# Side-chain changes in a minibinder against ribulose-phosphate 3-epimerase

The target was ribulose-phosphate 3-epimerase from Candidatus Kaiserbacteria.

Target sequence: MIVPAIIPKSLDDLKTKLTLLSFAPSVQIDVVDGEFVENISWPYEPKGAVTEAVPFLSNRQIEVDLMVKDQQKAAKEWQTAGAKRIVFHIEGLLDDTTSSSMLTKKNDSVLFGLAINNDTPIEKLDQFADQIDFVQMMGIATIGKQGEPFDERVLSRIAAVHSKYPNLPIGVDGAVSQTNLLSLKTAGATRFVAGSSILNADDPQAAYEQLLKITAD

Starting binder sequence: QLLDDDELIEKALQRVKRQFYRFLKEEGFSDEEAEKVVKNFERKYRRELEKLRRRRRRRRRRRRRRRRQ

A model of the two together, with the target as the first chain:
Amino acid sequence: MIVPAIIPKSLDDLKTKLTLLSFAPSVQIDVVDGEFVENISWPYEPKGAVTEAVPFLSNRQIEVDLMVKDQQKAAKEWQTAGAKRIVFHIEGLLDDTTSSSMLTKKNDSVLFGLAINNDTPIEKLDQFADQIDFVQMMGIATIGKQGEPFDERVLSRIAAVHSKYPNLPIGVDGAVSQTNLLSLKTAGATRFVAGSSILNADDPQAAYEQLLKITAD
Amino acid sequence: QLLDDDELIEKALQRVKRQFYRFLKEEGFSDEEAEKVVKNFERKYRRELEKLRRRRRRRRRRRRRRRRQ
């Protein structure tokens, strides 16, 4: 599955990009608070409320990637707004005594995933593996920005996680493109989040369709 | 596109295989175990690449037939 990704610069930017991506049944919204990583997005700057987006989310499958310090608060807000998949970052959970309660589901209709950066040992997943619905492997060394180079370390890490947890679905986010997608699929990934390779294309729908053709069985 | 350039694909694949081998050794795999995992990845990659190339050839033939009609 190919999932276009948006880092919203404003509510209006989110609306425009969701319309541009109307051909995709699923979209990921990347939210970045400027505290977890350096970059910042709406609703943190410009400041806004997640509820303002609700009218634009109801007709598709929304995933939210929480690159934020207070992941629990953001997860509640985005679930209330209708997100069906929430991606937490393990690096924000490892130094918090409430991390296990944060991943405890109170709503069976929402999937919880755990993202892990390439510098974080994959063994850190062991304590969460029974609590999560999927893993999101990062294809870039520095998260929170678009246009970062592909980090090939992710390939062997996907293969190791897939071998260790064969029933745990693996997604990839960061630098997904036509040049690496076949390798990512071969390593064991089944969900591919693509930002700039779709949004910055001259024809985003054609770019999306080319990526789909590579993932087809 | 790049998936049709055998020389670039071979260079990229050899680079990936070396990175796989190093990572697996760091994770405690023996030389034999690491080599087996790397060989299996390469075999699967080449199989998927050939499937993709077959589909692309069929699409090009269909487009040429439609243009002649």
């Amino acid at each position: 599955m190919i999932v276009p990704a948006i880092i919203p610069k404003s509510l209006d930017d989110l609306k425009t990009k969701l319309t541009l991506l109307s051909f995709a049944p699923s979209v990921q919204i990347d939210v970045v608070d400027g505290e977890f990583v350096e970059n910042i997005s709406w609703p943190y700057e410009p400041k806004g409320a997640v509820t303002e987006a609700v009218p634009f989310l109801s007709n598709r499958q929304i995933e939210v990637d929480l690159m934020v310090k207070d992941q629990q608060k953001a997860a509640k807000e985005w679930q209330t707004a209708g997100a069906k998949r929430i991606v937490f970052h393990i690096e924000g959970l490892l130094d918090d005594t409430t991390s296990s309660s944060m991943l405890t589901k109170k709503n069976d209709s929402v999937l919880f995933g755990l993202a892990i950066n390439n510098d974080t040992p994959i063994e850190k997943l062991d304590q969460f593996a029974d609590q999560i619905d999927f893993v999101q492997m990062m294809g870039i060394a520095t998260i929170g920005k678009q246009g970062e180079p592909f980090d090939e370390r992710v390939l062997s890490r996907i293969a190791a996680v897939h071998s260790k947890y064969p029933n745990l679905p693996i997604g990839v986010d960061g630098a997904v493109s036509q040049t690496n997608l076949l390798s990512l699929k071969t390593a064991g990934a089944t969900r591919f989040v693509a930002g700039s390779s779709i949004l910055n294309a001259d024809d985003p729908q054609a770019a999306y369709e080319q990526l789909l053709k590579i993932t087809a069985d | 596109q790049l998936l049709d350039d055998d020389e670039l694909i071979e260079k990229a694949l050899q680079r990936v295989k070396r990175q796989f081998y190093r990572f697996l050794k760091e994770e405690g795999f023996s030389d034999e175990e690491a080599e087996k995992v790397v060989k299996n990845f390469e075999r699967k990659y080449r199989r998927e690449l050939e499937k993709l190339r077959r589909r692309r050839r069929r699409r090009r033939r269909r487009r040429r037939r439609r243009r002649r009609q």

All structures and effects on binding described here were computed rather than measured, and are best read as plausible estimates.

1. After F41H+R59Q, the binder was predicted to bind far more loosely than the starting design, which served as the first baseline. Both positions lay in the binder's second helix. F41 had rested against S183, T186 and A187 of the target, while R59 had sat near the like charge of target K213. The variant could not be placed reliably on the target, so its new contacts were unknown. Histidine is smaller and more polar than phenylalanine and may have been a poor partner for the methyl groups of T186 and A187, although its effect could not be separated from that of R59Q. Neither change was kept.

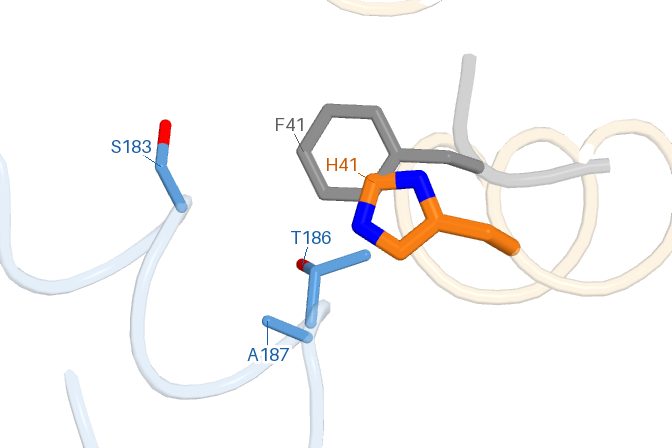
F41H beside target S183, T186 and A187, with the old side chain in gray, the new one in orange and target residues in blue. Dashes in these pictures mark polar contacts in a single prediction; the text counts only contacts that most of the models share.

2. F41L+K44R in the binder, when compared with the baseline, produced much looser predicted binding. K44, about a turn along the second helix from F41, had only grazed target T186. Again no dependable arrangement of the complex emerged. Leucine preserves hydrophobic character but lacks the broad, flat ring of phenylalanine. Since this design and the previous one both replaced F41 and both fell steeply, the target surface at S183, T186 and A187 may have needed that ring, though each design carried a second change. The baseline stayed as it was.

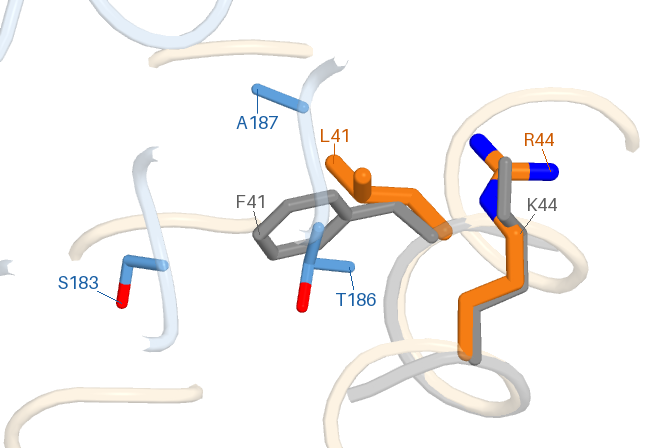
K44R and F41L, with the variant laid onto the earlier design's pose, beside target S183, T186 and A187.

3. Benchmarked against the baseline, the F23Y+E48L variant ranked lower for predicted binding. In the binder's first helix, Y23 lay against target S156 and R157 much as F23 had. In the second helix, E48 had formed a salt bridge with target K185 while sitting close to the like charge of target D217, and L48 exchanged these for nonpolar contact with target L182 and K185. The contacts therefore shifted mainly at position 48, where a side chain with no polar group may have been ill suited to partly polar surroundings. The pairing left that explanation uncertain, and both changes were dropped.

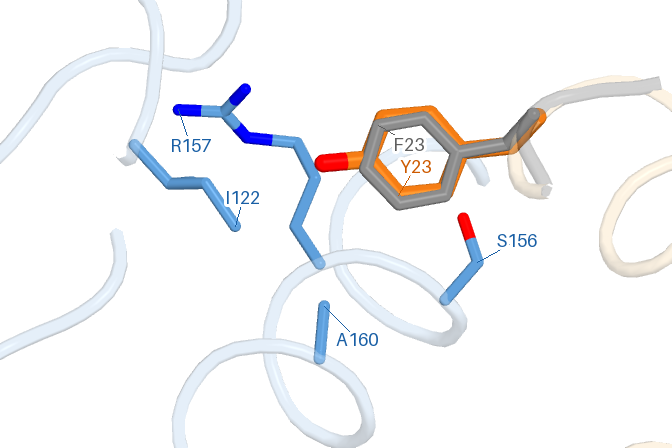
F23Y with target I122, S156, R157 and A160.

4. After K44I+R59Q, the binder was expected to bind more loosely. The changes removed positive charges from the second helix, where K44 had brushed target T186 and R59 had been near target K213. Relieving the repulsion from K213 might have seemed helpful, but the variant had no reliable modelled position on the target, and the slight original contacts did not explain the loss. R59Q had now appeared in two poorer designs without being tested alone. The starting design remained the baseline.

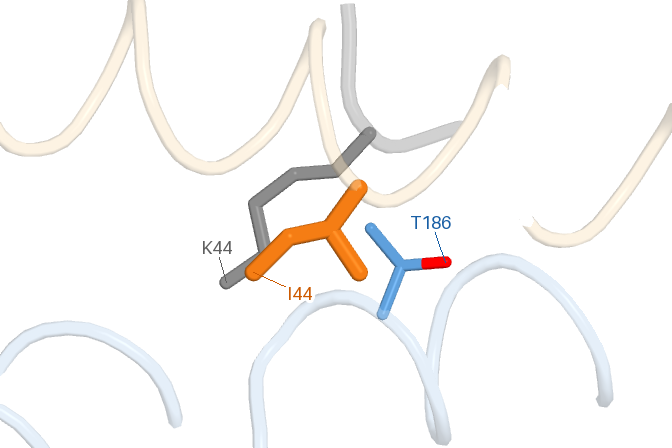
K44I beside target T186.

5. L2A, when compared with the baseline, produced roughly equivalent predicted binding. L2, in the loop at the binder's amino terminus, had leaned on target T179, whereas the shorter alanine made no lasting contact with the target. The leucine contact thus appeared to contribute little, as is plausible near a chain end that is free to move. The change was not carried forward.

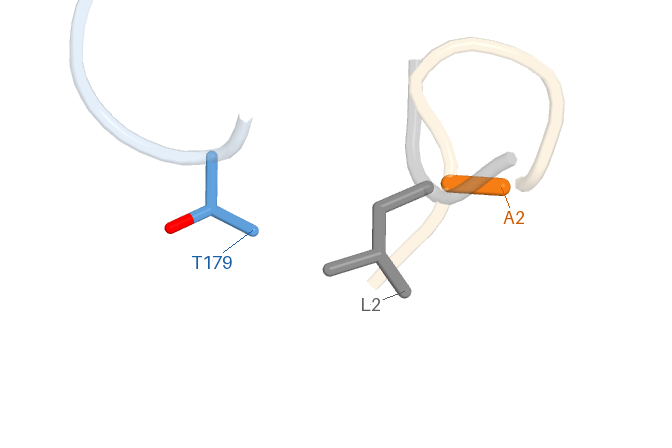
L2A beside target T179.

6. Benchmarked against the baseline, the E27R variant ranked about equally for predicted binding. E27, in the first helix, had sat close to target E123, and arginine turned this pairing of like charges into a salt bridge. Binder Q19 also gained contact with target R153. Elsewhere, however, binder F20 lost target L155, binder F41 lost target S183, and binder E48 was no longer near target D217. The improved charge pairing may have been offset by the lost packing, or may simply have been worth little in surroundings open to water. E27 was retained.

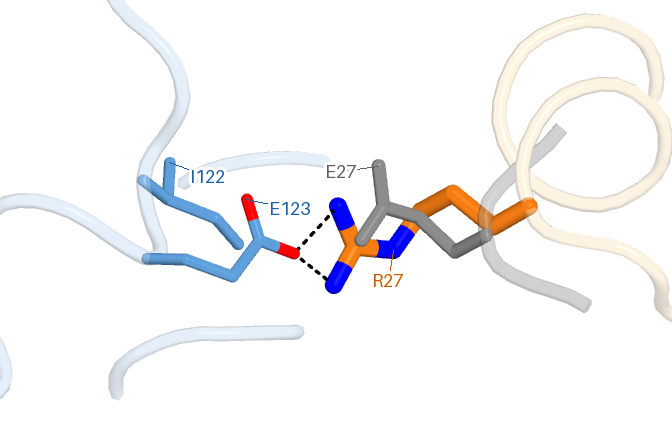
E27R with target I122 and E123.

7. After E48N+R59D, the binder was predicted to bind more tightly. Position 48 gave up its salt bridge with target K185 but also escaped the like charge of target D217, and the neutral asparagine settled against target L182 and formed a hydrogen bond with target T186. Leucine in design 3 had also reached L182 but could make no such bond, which suggested that a small polar amide suited this spot. Farther along the second helix, D59 replaced a positive charge near target K213 with a negative one, although it made only glancing contact with that lysine. Either change, or both, could have supplied the gain. This design became the baseline.

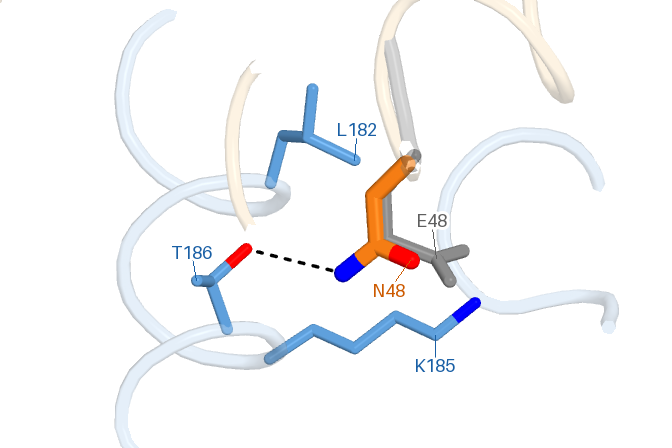
E48N with target L182, K185 and T186.

8. F20A+R55E, when compared with the new baseline, produced looser predicted binding. F20, in the first helix, had spanned target L155, S156 and A159, while alanine reached only S156. R55, in the second helix, had donated hydrogen bonds to the backbone of target K213 and A216 and had lain against A216, whereas E55 scarcely reached K213. Alanine was probably too small to cover its patch of the target helix, and a charged glutamate cannot donate hydrogen bonds to backbone carbonyls as arginine does. Either loss could have accounted for the result, and neither change was kept.

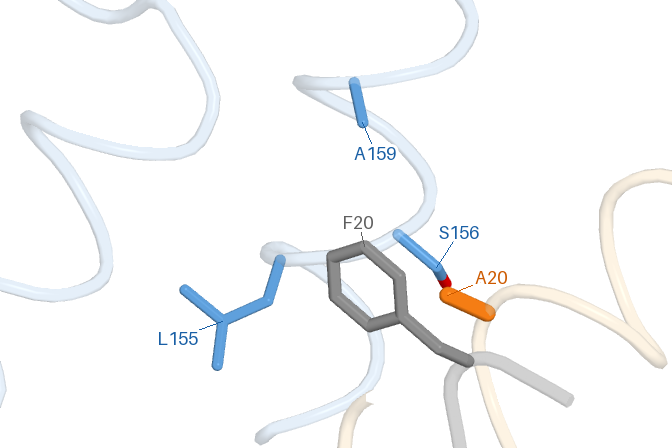
F20A with target L155, S156 and A159.

9. Set against the baseline, the K11E variant ranked about equally for predicted binding. Position 11, in the first helix, made no persistent contact with the target as either lysine or glutamate. Even a full reversal of charge apparently mattered little where the side chain had no partner across the interface. The baseline was unchanged.

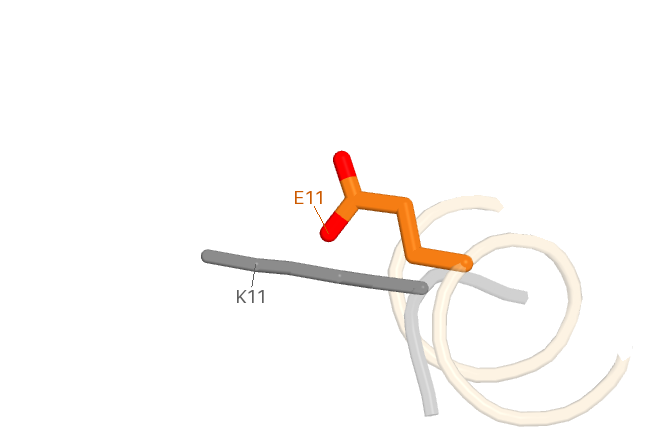
K11E, with no target residue close enough to be drawn.

10. After F23N, the binder was expected to bind much as before. The F23 ring in the first helix had lain against target S156 and R157. Asparagine instead formed a hydrogen bond with S156, and binder E27 gained a salt bridge with R157. These polar interactions may have made up for the lost packing, since a surface built from serine and arginine can accommodate either kind of partner. With no clear advantage, the change was set aside.

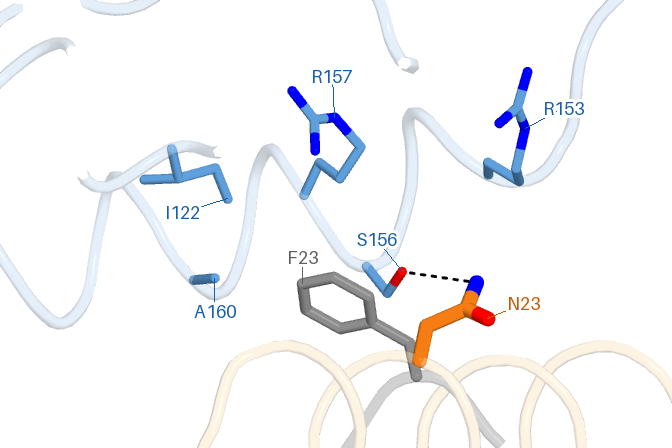
F23N with target I122, R153, S156, R157 and A160.

11. V16I in the binder, when compared with the baseline, produced tighter predicted binding. Both valine and isoleucine at this first-helix position rested on target L155, so the gain came without a new contact partner. Isoleucine keeps the branched shape of valine and adds one carbon, which may have filled the space against the leucine more completely. Because the change was made alone, the improvement could be assigned to it. V16I joined E48N+R59D in the baseline.

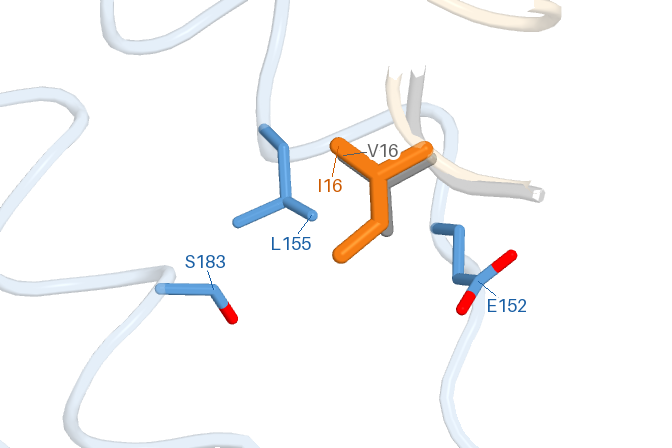
V16I with target E152, L155 and S183.

12. Benchmarked against that baseline, the F20I variant ranked higher for predicted binding. Isoleucine gave up the ring's contact with target L155, held on to target S156 and A159, and added a hydrogen bond to S156 involving the backbone. Binder F23 also came into contact with target I122. A more compact hydrophobic side chain may have let the first helix seat more closely against the small serine and alanine of the target. This agreed with design 8, since isoleucine, unlike alanine, was still large enough to reach A159. F20I was carried forward.

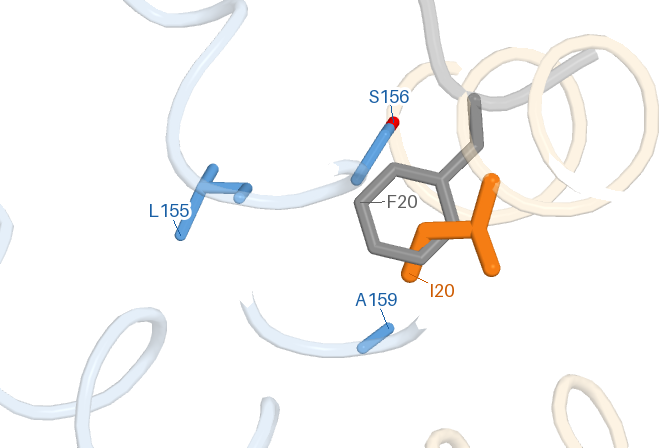
F20I with target L155, S156 and A159.

13. After V37I, the binder was predicted to bind about as well as the updated baseline. V37, in the second helix, had only skimmed target A159 and S163, and isoleucine made fuller contact with S163. The same substitution had helped at position 16, but there the side chain met a leucine, whereas here it met a small polar residue that probably offered little hydrophobic surface to bury. Valine was retained.

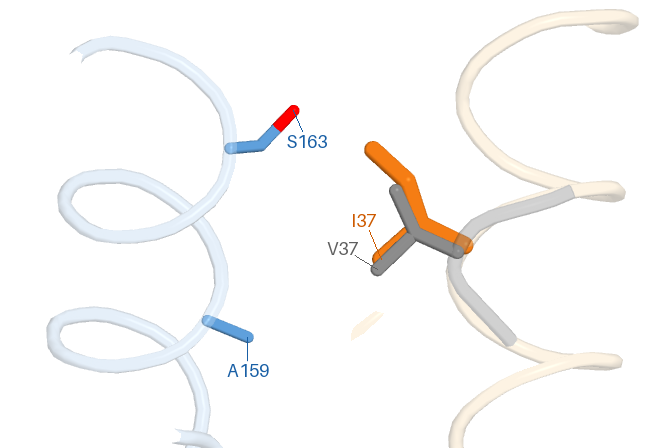
V37I with target A159 and S163.

14. F23Y alone, when compared with the baseline, produced essentially equivalent predicted binding. F23 by now touched target I122, S156, R157 and A160. Tyrosine lost I122, preserved the rest and added a hydrogen bond to R157, an exchange that appeared to be about even. The result also pointed to E48L as the likelier cause of the decline in design 3, although the baseline had changed in between. The tyrosine was not adopted.

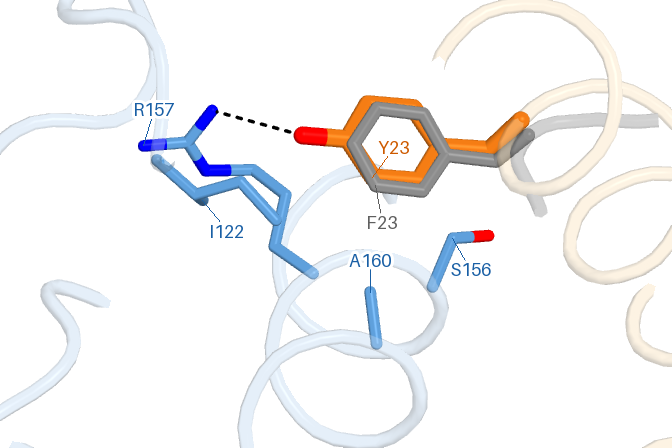
F23Y beside target I122, S156, R157 and A160.

15. Benchmarked against the baseline, the R58E variant ranked about equally for predicted binding. Neither arginine nor glutamate at this position in the arginine-rich end of the second helix held a stable contact with the target. As at position 11, a charge reversal without a partner seemed to have little effect, even though the neighbouring binder residue, D59, lay near target K213. The change was not kept.

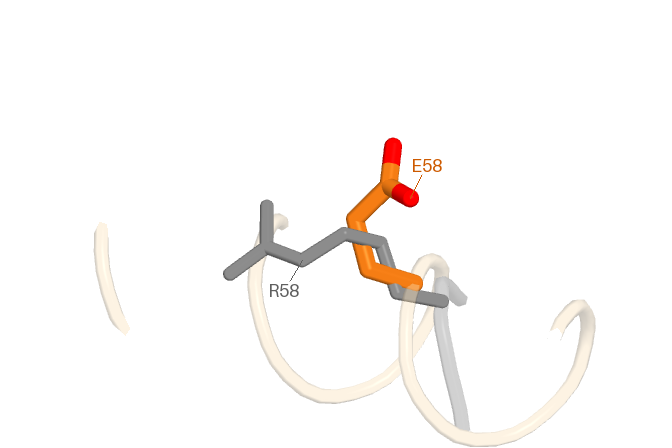
R58E, with no target residue near enough to be drawn.

The best design overall was design 12, which carried V16I+F20I+E48N+R59D. It ranked far above the starting binder for predicted binding, and its interface was modelled with confidence.

Final binder sequence: QLLDDDELIEKALQRIKRQIYRFLKEEGFSDEEAEKVVKNFERKYRRNLEKLRRRRRRDRRRRRRRRRQ

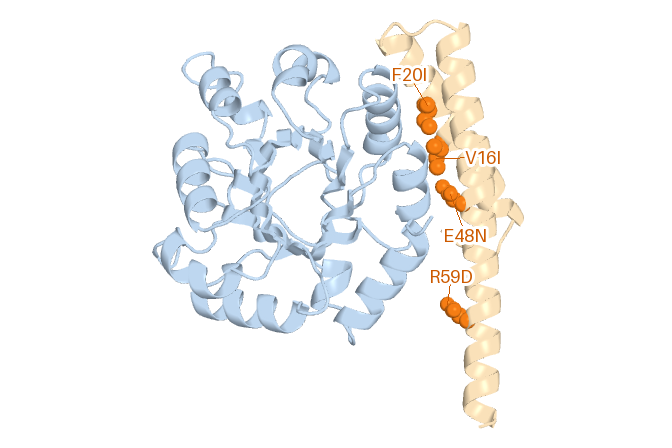
The whole final complex, with the target in pale blue, the binder in pale orange and the side chains that differ from the start as orange spheres.

Taken together, the predictions favored a binder whose first helix fitted closely along the target from E152 to A160. The clearest preferences were for medium-sized, branched hydrophobic side chains, with binder I16 on target L155 and binder I20 on target S156 and A159. Around them in the final model, binder R15 formed a salt bridge with target E152, binder Q19 made hydrogen bonds to target E152 and S156, and binder L24 and F29 covered target A160 and S163, respectively. Binder position 23 was permissive, accepting phenylalanine, tyrosine or asparagine about equally.

On the second helix, the predictions favored keeping the aromatic F41 against target T186 and A187. Binder Y45 and L49 on target L182, and binder L52 on target I214, continued this hydrophobic face, though they were never varied. Toward the target's charged residues, the preferred combination was a neutral amide at binder position 48, hydrogen-bonded to target T186, and an acid at position 59, which formed a salt bridge with target K213 in the final model. Binder R55 supplied a hydrogen bond to the backbone of that same lysine.

The predictions argued against histidine or leucine at binder position 41 and, less strongly, against leucine at 48 and the pairs F20A+R55E and K44I+R59Q, with the caution that all of this evidence came from double changes. They offered little reward for reversing charges away from the interface, enlarging position 37 or creating a salt bridge at position 27. What they favored was a snug hydrophobic fit on the target's helices, bordered by polar groups suited to their neighbours.